Reshaping a helical minibinder against a ribonuclease P protein

The target was the protein component of ribonuclease P from Elusimicrobiota, possibly a single domain of it. In bacteria, this protein assists a catalytic RNA that trims the 5′ ends of precursor tRNAs.

Target sequence: MRAENKKNLSGSLFPENSAGKKFSFTYFERLHIQKDFDKIFKNGLRLENKNIKILVYKRNDGHIIRRLGLITTKRVGAAVIRNRTKRRLREIFRTNKHFLESGLDLIFISKPGTALLDYDSLKKNILGLLKSAELYNPE

Starting binder: DLEEIIDIIMEIIFLLIDLEKELRKRAGSDKEAQMIIRYLEEMRKYLTRILSNLLEMEYYEEGAFGAFEEEQ

The two are predicted to dock like this:
Amino acid sequence: MRAENKKNLSGSLFPENSAGKKFSFTYFERLHIQKDFDKIFKNGLRLENKNIKILVYKRNDGHIIRRLGLITTKRVGAAVIRNRTKRRLREIFRTNKHFLESGLDLIFISKPGTALLDYDSLKKNILGLLKSAELYNPE
Amino acid sequence: DLEEIIDIIMEIIFLLIDLEKELRKRAGSDKEAQMIIRYLEEMRKYLTRILSNLLEMEYYEEGAFGAFEEEQ
Repeated sequence: MRAENKKNLSGSLFPENSAGKKFSFTYFERLHIQKDFDKIFKNGLRLENKNIKILVYKRNDGHIIRRLGLITTKRVGAAVIRNRTKRRLREIFRTNKHFLESGLDLIFISKPGTALLDYDSLKKNILGLLKSAELYNPE
Repeated sequence: DLEEIIDIIMEIIFLLIDLEKELRKRAGSDKEAQMIIRYLEEMRKYLTRILSNLLEMEYYEEGAFGAFEEEQ
């Protein structure tokens, strides 16, 4: 098998089989539909701390896929910082989505703190917020 | 830039949702208040549609530069 780009140590970087697909961020996992955004904004659970706001909506459509939308506000910083922040948020979702409750639509809305934390602190901050709402179970 | 516009639209959407909630608390069966709430809902739906389109444009701009595949 070719799971071994650069040493299979980085299996989470580039998917190579079913396990790699488990951590991918596909077209169907991205929020696209205007009606879904409206439902999430209107009816979603608003989770917030000083570093990030997260909107969470449980679909009841029978599909288990989790979907993500990102909004990086100008308050986060310059374009380079905003793009880095988006990449980090996508990676946190991609690598942890299987521990989330199924059928969730999430929108990560950045705050200045989103860009100021290092990656591991940002990940803990986001997953801790989701865990406190009983939406994230890493076990 | 595009992300500034997205930010502004998002803030307006949240304000409309909060205003709708406040008016619903106070309106009861007042017909004029109910009409105002419906107008606000229509405005929010249009803004949400605009937001979705802008986010799609932002995503395609990222893809045009290959930022997804090349960086990680």

The site spanned helices, strands and loops of the target. It included a hydrophobic patch formed by Phe37, Phe41, Leu55, Ile71 and Ile109, bordered by basic residues such as Arg30, Arg46, Lys74, Arg82, Lys86 and Arg90. The 72-residue binder laid two helices across this surface.

All structures and binding outcomes here are model predictions, and none was measured experimentally. Each variant was built from the working design, the best one up to that point, and compared with it. Changes always refer to the binder.

1. The first variant was p.Asp7Met/p.Glu11Gln/p.Ser52Leu. In the first helix, Asp7 rested against target Thr73 and Glu11 grazed target Arg75. In the second, Ser52 hydrogen-bonded to the backbone of target His32 and lay against Gln34 and Phe37. The variant ranked worse and was dropped. It had no reliable predicted placement, so its contacts could not be read. Removing acids near a basic surface may have hurt, as may replacing a small hydrogen-bonding residue with leucine, but the effects could not be separated.

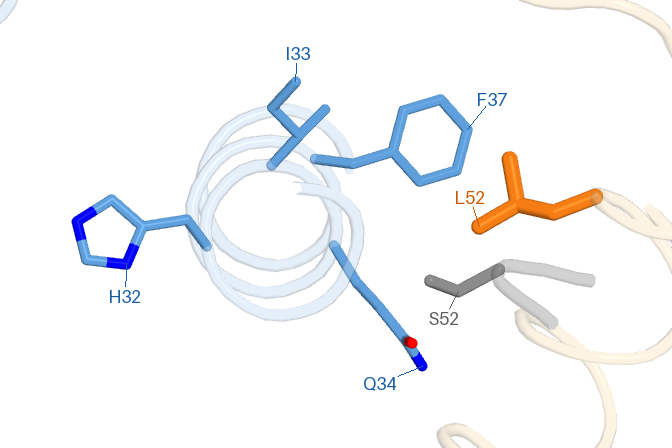
The p.Ser52Leu change near target His32, Ile33, Gln34 and Phe37, with the old side chain in gray, the new one in orange and target residues in blue. Dashes in these pictures mark polar contacts in a single prediction; the text counts only contacts that most of the models share.

2. Next came p.Glu4Ala/p.Ile13Arg/p.Phe14Trp, all in the first helix. Glu4 touched target Lys74, Ile13 touched Phe41, and Phe14 nestled among the target's Phe41, Arg46, Leu55 and Ile109. This combination ranked far worse, and no dependable binding arrangement emerged. A positive charge beside the hydrophobic patch and a larger ring within it were both plausible causes.

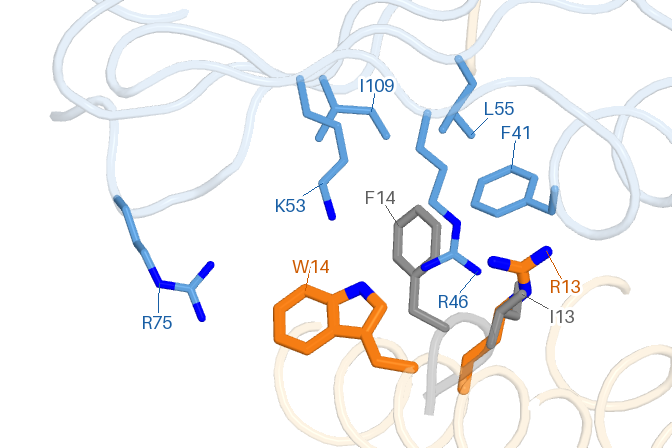
The p.Phe14Trp and p.Ile13Arg changes laid onto the earlier pose, with target Phe41, Arg46, Lys53, Leu55, Arg75 and Ile109.

3. In p.Lys21Arg/p.Leu51Tyr/p.Glu62Ala, the changes covered both helices. Lys21 sat near the similarly charged target Arg46, Leu51 leaned on target Phe41, and Glu62 formed salt bridges with target Lys86 and Arg90. The result ranked far worse, with the binder's position left uncertain. Alanine could not maintain the salt bridges and tyrosine may have crowded Phe41, though neither was tested alone.

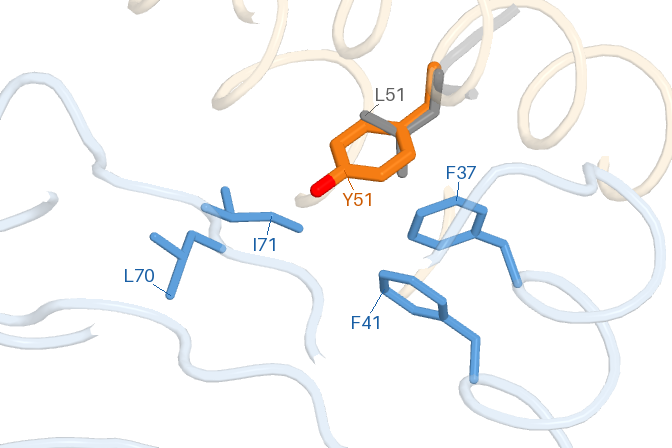
The p.Leu51Tyr change laid onto the earlier pose, with target Phe37, Phe41, Leu70 and Ile71.

4. The variant p.Asp7Ser/p.Glu11Tyr/p.Ile17Glu altered the first helix, where Asp7 met target Thr73, Glu11 brushed Arg75 and Ile17 lay against Phe41. It ranked far worse than the starting binder, which remained the working design. No trustworthy complex was predicted. The changes had taken acids away from the basic rim and put one beside an aromatic ring, and either might have been costly.

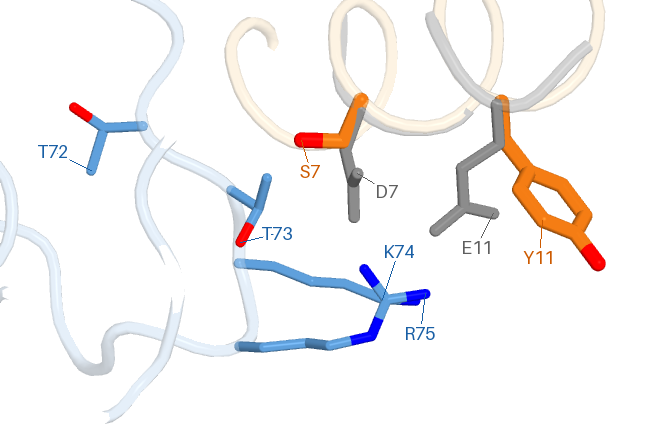
The p.Asp7Ser and p.Glu11Tyr changes laid onto the earlier pose, with target Thr72, Thr73, Lys74 and Arg75.

5. With p.Asp7Tyr/p.Glu11Asp/p.Ile13Met, the residues facing target Thr73, Arg75 and Phe41, respectively, were replaced. The ranking was essentially unchanged, and the variant was not kept. The binder, however, docked differently. Tyr7 hydrogen-bonded to target Glu48 and touched Lys53 and Lys111, Asp11 came near the negative charge of that same Glu48, and Met13 contacted target Phe41. The tie therefore said little about how these side chains suited the original arrangement.

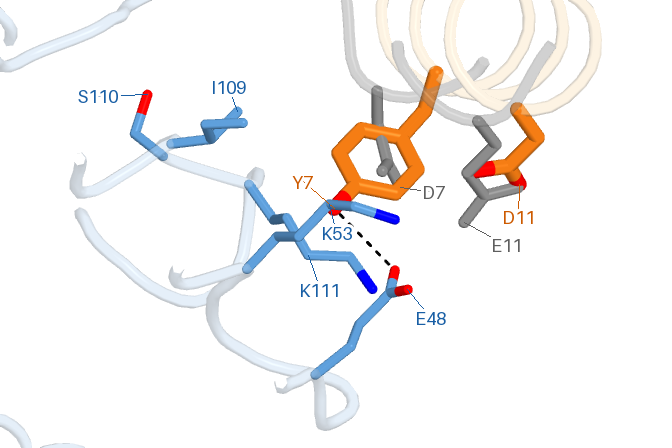
The p.Asp7Tyr and p.Glu11Asp changes, with the old binder laid onto the new pose near target Glu48, Lys53, Ile109, Ser110 and Lys111.

6. The pair p.Phe14Tyr/p.Glu69His combined an interface position with a peripheral one. Phe14 contacted target Phe41, Arg46, Leu55 and Ile109, while Glu69 had no lasting partner on the target. The variant ranked about level, so the working design stood. Tyr14 retained Phe41 and Arg46 but lost the aliphatic neighbors, and His69 stayed clear of the target. Binder Tyr59 gained contact with target Arg90, while the salt bridges from binder Asp18 to Arg46 and from Glu62 to Lys86 disappeared. An added hydroxyl on the ring seemed tolerable.

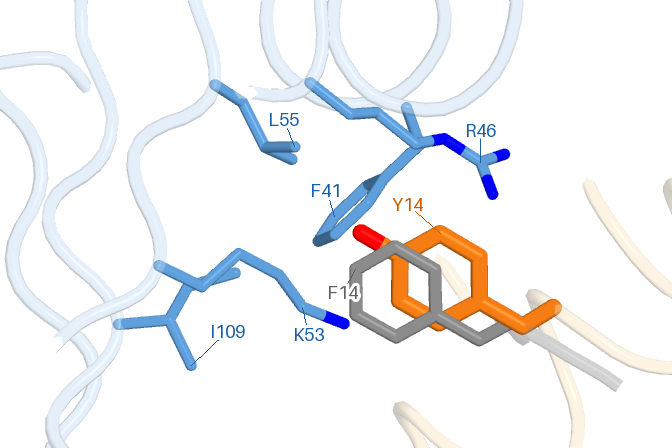
The p.Phe14Tyr change with target Phe41, Arg46, Lys53, Leu55 and Ile109.

7. The single change p.Ile17Glu replaced a side chain that lay against target Phe41. It ranked worse, and the model could not place the binder with confidence. Here the loss belonged to one substitution. Although the target's Lys42 and Arg46 were nearby, position 17 apparently needed a nonpolar surface for the aromatic ring more than a charge. This may also have contributed to the result of variant 4.

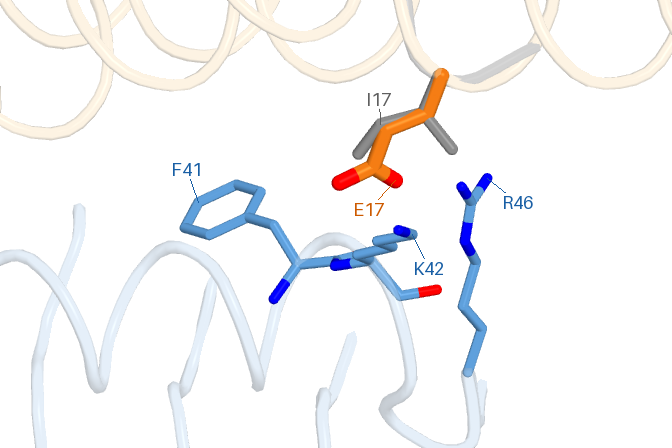
The p.Ile17Glu change laid onto the earlier pose, with target Phe41, Lys42 and Arg46.

8. The changes p.Glu3Pro/p.Glu71Asp lay at opposite ends of the binder. Glu3, at the start of the first helix, formed salt bridges with target Arg82 and Lys86, and Glu71 in the tail made no consistent contact. The variant ranked far better and became the working design. The binder settled into a shifted position, with Pro3 against target Lys74 and Arg82 and Asp71 still unengaged. Binder Asp1 switched its salt bridge from target Arg82 to Lys74, and Glu4 let go of Lys74. Binder Asp7 gained a hydrogen bond to the Lys74 backbone, and Phe14 reached target Lys53. Proline fits well in a helix's first turn and may have helped seat this end, making it the likelier contributor, though it was not isolated.

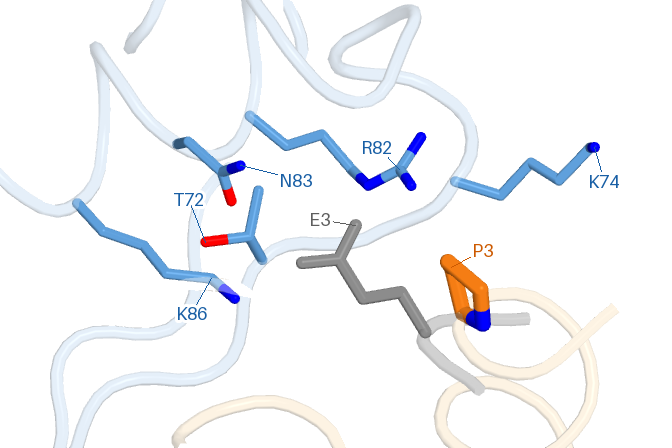
The p.Glu3Pro change with target Thr72, Lys74, Arg82, Asn83 and Lys86.

9. Both changes in p.Arg44Lys/p.Glu62Gln fell in the second helix. Arg44 paired with target Asp38 while sitting near Lys42, and Glu62 now touched target Asn83 and paired with Arg90. The variant ranked far worse. Lys44 held no stable contact, whereas Gln62 hydrogen-bonded to target Asn83 and Lys86. The binder moved, losing the contacts of Pro3 with target Lys74 and Met10 with Phe41, along with a backbone hydrogen bond between binder Lys45 and target Gln34. Neutral hydrogen bonds apparently did not make up for the missing charge pairs.

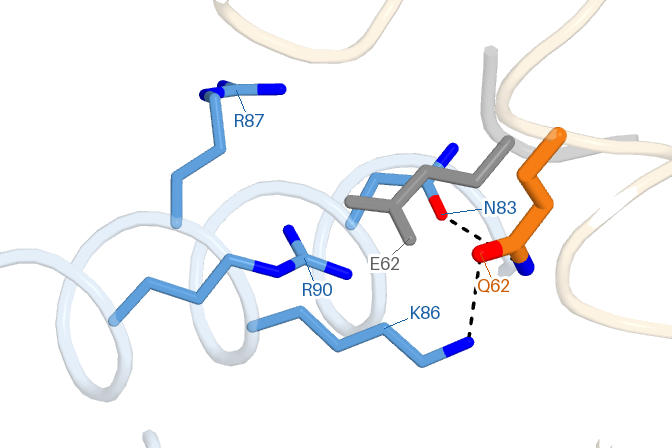
The p.Glu62Gln change with target Asn83, Lys86, Arg87 and Arg90.

10. In p.Arg49Gly, a second-helix arginine that rested on target Gln34 lost its side chain. This ranked better and was carried forward. Gly49 only skimmed Gln34, and no new contact explained the gain. Glycine usually destabilizes a helix, so relief from bulk or from positive charge near a basic target may have outweighed that cost.

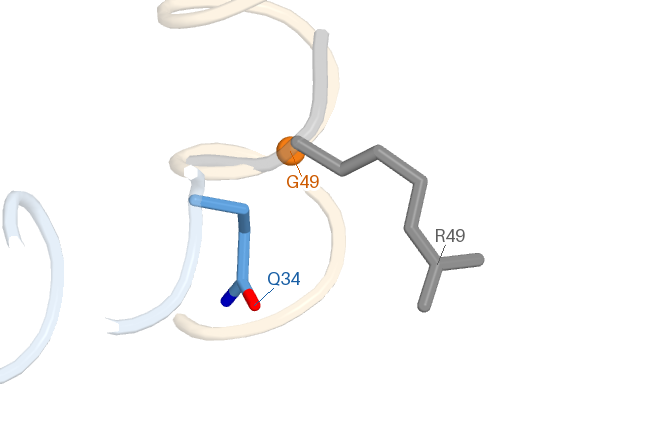
The p.Arg49Gly change beside target Gln34.

11. The variant p.Thr48Val/p.Glu56Arg also concerned the second helix. Thr48 hydrogen-bonded to target Gln34 and Asp38, and Glu56 paired with target Arg30 and touched His32. A far worse ranking followed. Val48 lay against target Phe37 and Asp38 but had no hydroxyl to offer, and Arg56 made only glancing contact with His32. As the binder shifted, its Phe14 lost target Lys53 and its Ser52 lost Gln34. Either the missing hydrogen bonds or the charge reversal near Arg30 could have been responsible.

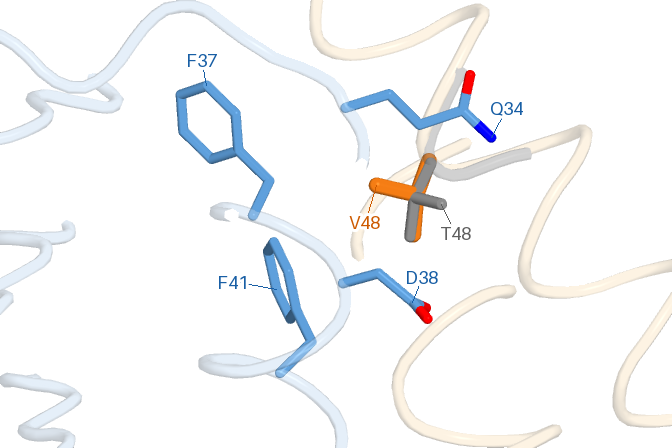
The p.Thr48Val change with target Gln34, Phe37, Asp38 and Phe41.

12. Three conservative changes made up p.Asp7Glu/p.Ile17Val/p.Gln72Glu. Asp7 touched target Thr73 and hydrogen-bonded to the Lys74 backbone, Ile17 touched Phe41, and the terminal Gln72 had no regular partner. Together they ranked better, giving a new working design. Glu7 kept Thr73 and traded the backbone bond for a salt bridge with target Arg75. Val17 contacted target Phe41 and Lys42, Glu72 remained free, and binder Ser52 lost touch with target Gln34. Glutamate's longer reach offered a reasonable explanation, although the credit belonged to the set.

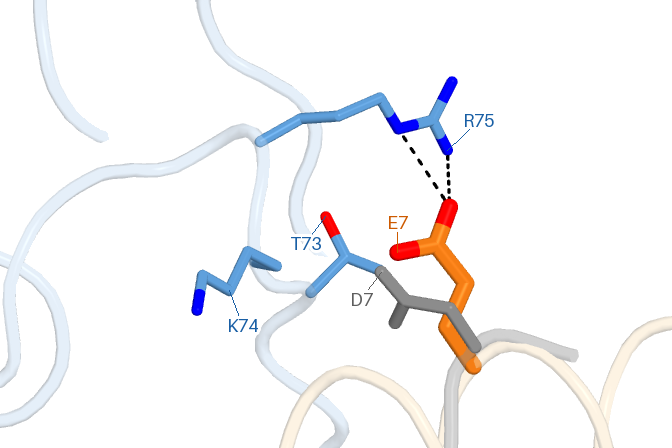
The p.Asp7Glu change with target Thr73, Lys74 and Arg75.

13. The change p.Leu15Ala shortened a first-helix residue that did not engage the target. The ranking hardly moved, and leucine was retained. Ala15 was equally uninvolved, although binder Lys21 no longer sat close to target Arg46. Bulk at position 15 seemed unimportant to the predicted interface.

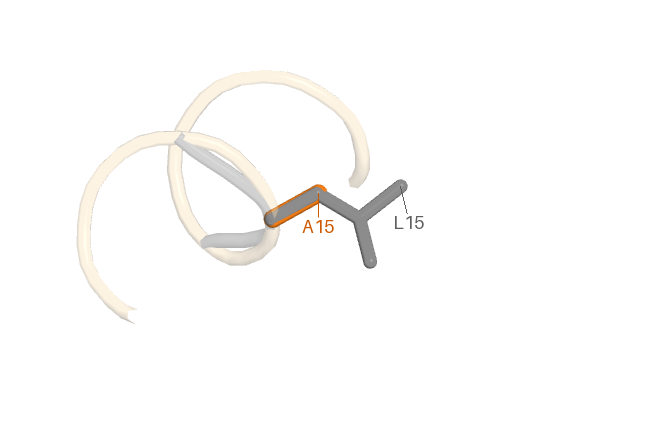
The p.Leu15Ala change, with no target residue close enough to be drawn.

14. In p.Glu42Thr/p.Met43Ala, two neighbors in the binder's second helix were replaced, neither in sustained contact with the target. This variant ranked about the same and was set aside. The new residues also stayed out of the interface, which probably explained the lack of effect.

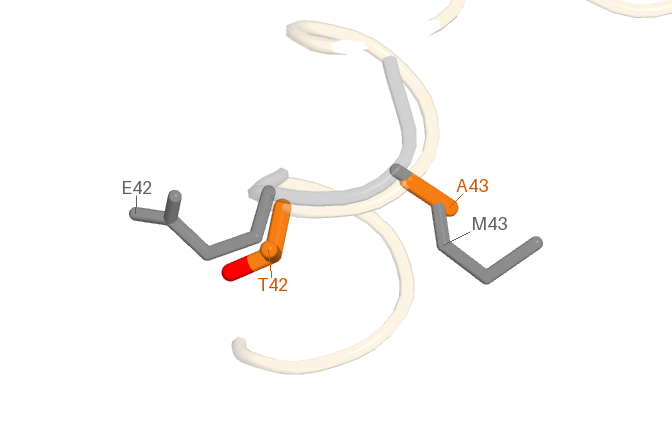
The p.Glu42Thr and p.Met43Ala changes, with no target residue close enough to be drawn.

15. The change p.Lys21Glu reversed a positive charge that lay near target Arg46. It ranked on a par with the working design and was not adopted. Glu21 found no lasting partner, while binder Glu70 picked up a salt bridge with target Arg30. The apparent repulsion at position 21 had probably cost little, perhaps because flexible side chains at an interface's edge can move apart.

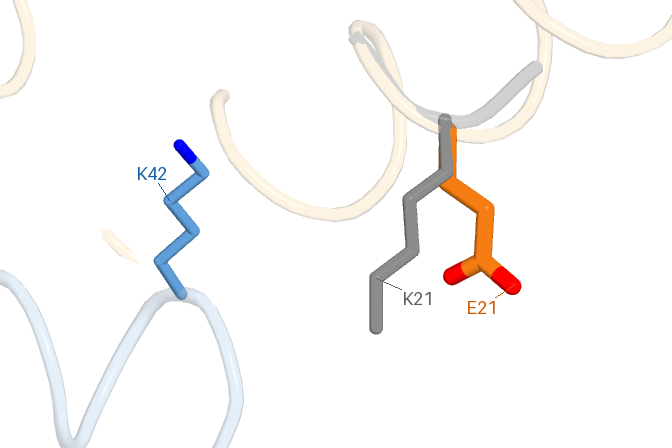
The p.Lys21Glu change near target Lys42.

16. The variant p.Pro3Tyr/p.Glu7Tyr/p.Leu51Ile replaced Pro3, which lay against target Arg82, Glu7, which touched Thr73 and paired with Arg75, and Leu51, which met Phe41. It ranked far worse. Tyr3 spread over target Thr72, Thr73 and Arg82, Tyr7 touched Thr73 and Ile109, and Ile51 kept Phe41. The binder was displaced: its Ser52 regained target Gln34, but Phe14 lost Lys53 and Ile109, and Val17 lost Phe41. Besides removing a salt bridge, the large rings may have levered the first helix off the hydrophobic patch.

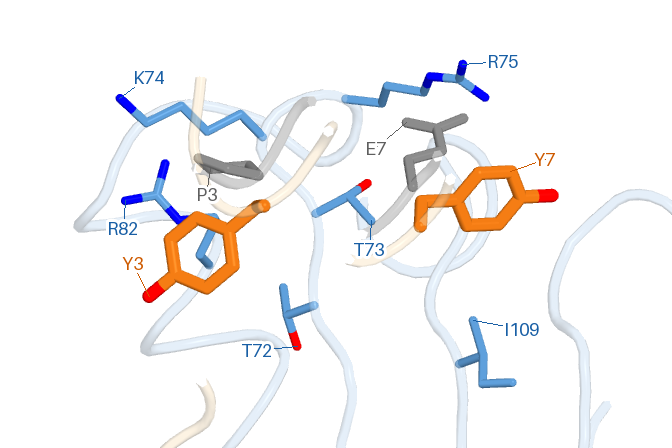
The p.Pro3Tyr and p.Glu7Tyr changes with target Thr72, Thr73, Lys74, Arg75, Arg82 and Ile109.

17. With p.Ser52Glu/p.Glu56Val, a serine against target Phe37 became an acid, and the acid paired with target Arg30 became nonpolar. The combination ranked far worse. Glu52 touched target Lys35 and Phe37 and hydrogen-bonded to the backbone of Asp36 and Phe37, while Val56 rested on His32. However, the Arg30 salt bridge was gone, as were the hydrogen bonds linking binder Lys45 and Thr48 to target Gln34. The new contacts seemed a poor exchange for the old ones.

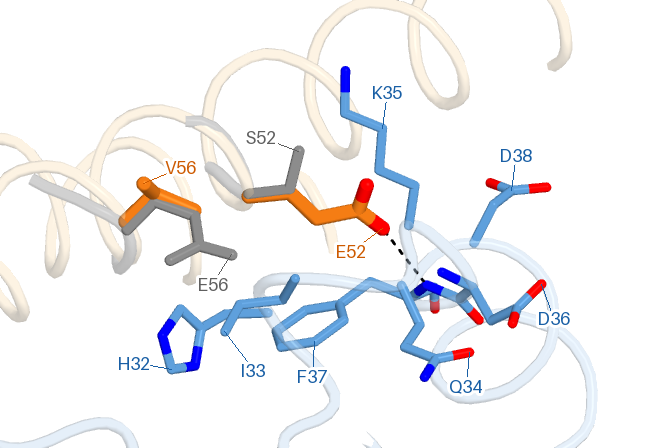
The p.Ser52Glu and p.Glu56Val changes with target His32, Ile33, Gln34, Lys35, Asp36, Phe37 and Asp38.

18. The change p.Arg26Lys swapped one basic residue for another at a first-helix position with no persistent target contact. The ranking showed no real difference, and arginine stayed. Lys26 did not engage the target either, and binder Lys21 again drifted from target Arg46. Little effect would be expected from such a mild change outside the interface.

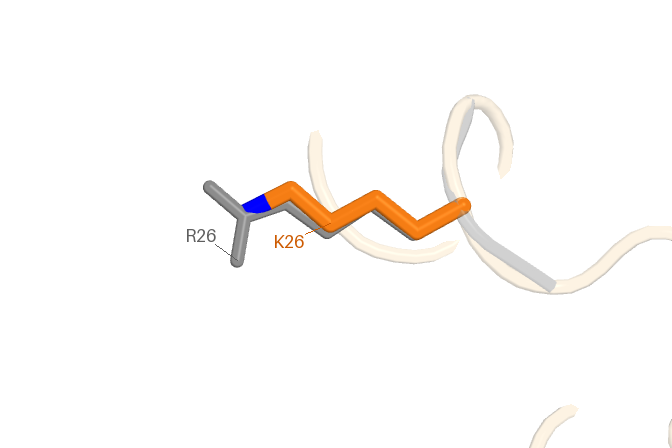
The p.Arg26Lys change, with no target residue close enough to be drawn.

The best design overall was variant 12, carrying p.Glu3Pro/p.Asp7Glu/p.Ile17Val/p.Arg49Gly/p.Glu71Asp/p.Gln72Glu relative to the start. It ranked far better than the starting binder, and its interface was predicted with confidence.

Final binder: DLPEIIEIIMEIIFLLVDLEKELRKRAGSDKEAQMIIRYLEEMRKYLTGILSNLLEMEYYEEGAFGAFEEDE

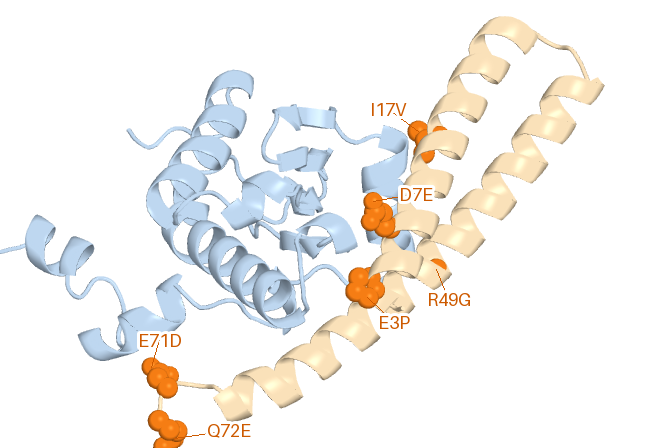
The whole final complex, with the target in pale blue, the binder in pale orange and the side chains that differ from the start as orange spheres.

Against this target, the predictions favored a nonpolar center with an acidic border. Binder Met10, Ile13, Phe14, Val17 and Leu51 gathered around target Phe41, while Leu55 covered Phe37 and Ile71. Position 14 accepted phenylalanine or tyrosine, and position 17 suited isoleucine or valine. Around this center, binder Asp1, Glu7, Asp18, Glu56 and Glu58 paired with target Lys74, Arg75, Arg46, Arg30 and Lys86, respectively, and Glu62 with Lys86 and Arg90. The target's Asp38 was met by binder Arg44 and by the hydroxyl of Thr48, which also bonded to Gln34.

The predictions also favored compact residues at the binder's edges: proline at 3, glycine at 49 and serine at 52. They argued most directly against glutamate at 17. Less certainly, because the changes came in groups, they disfavored removing the acids at 56 and 62, losing the polar contacts at 44 and 48, placing arginine at 13, and adding larger rings at 3, 14 or 51. The changes at binder positions 15, 26, 42 and 43, outside the interface, made little difference to predicted binding.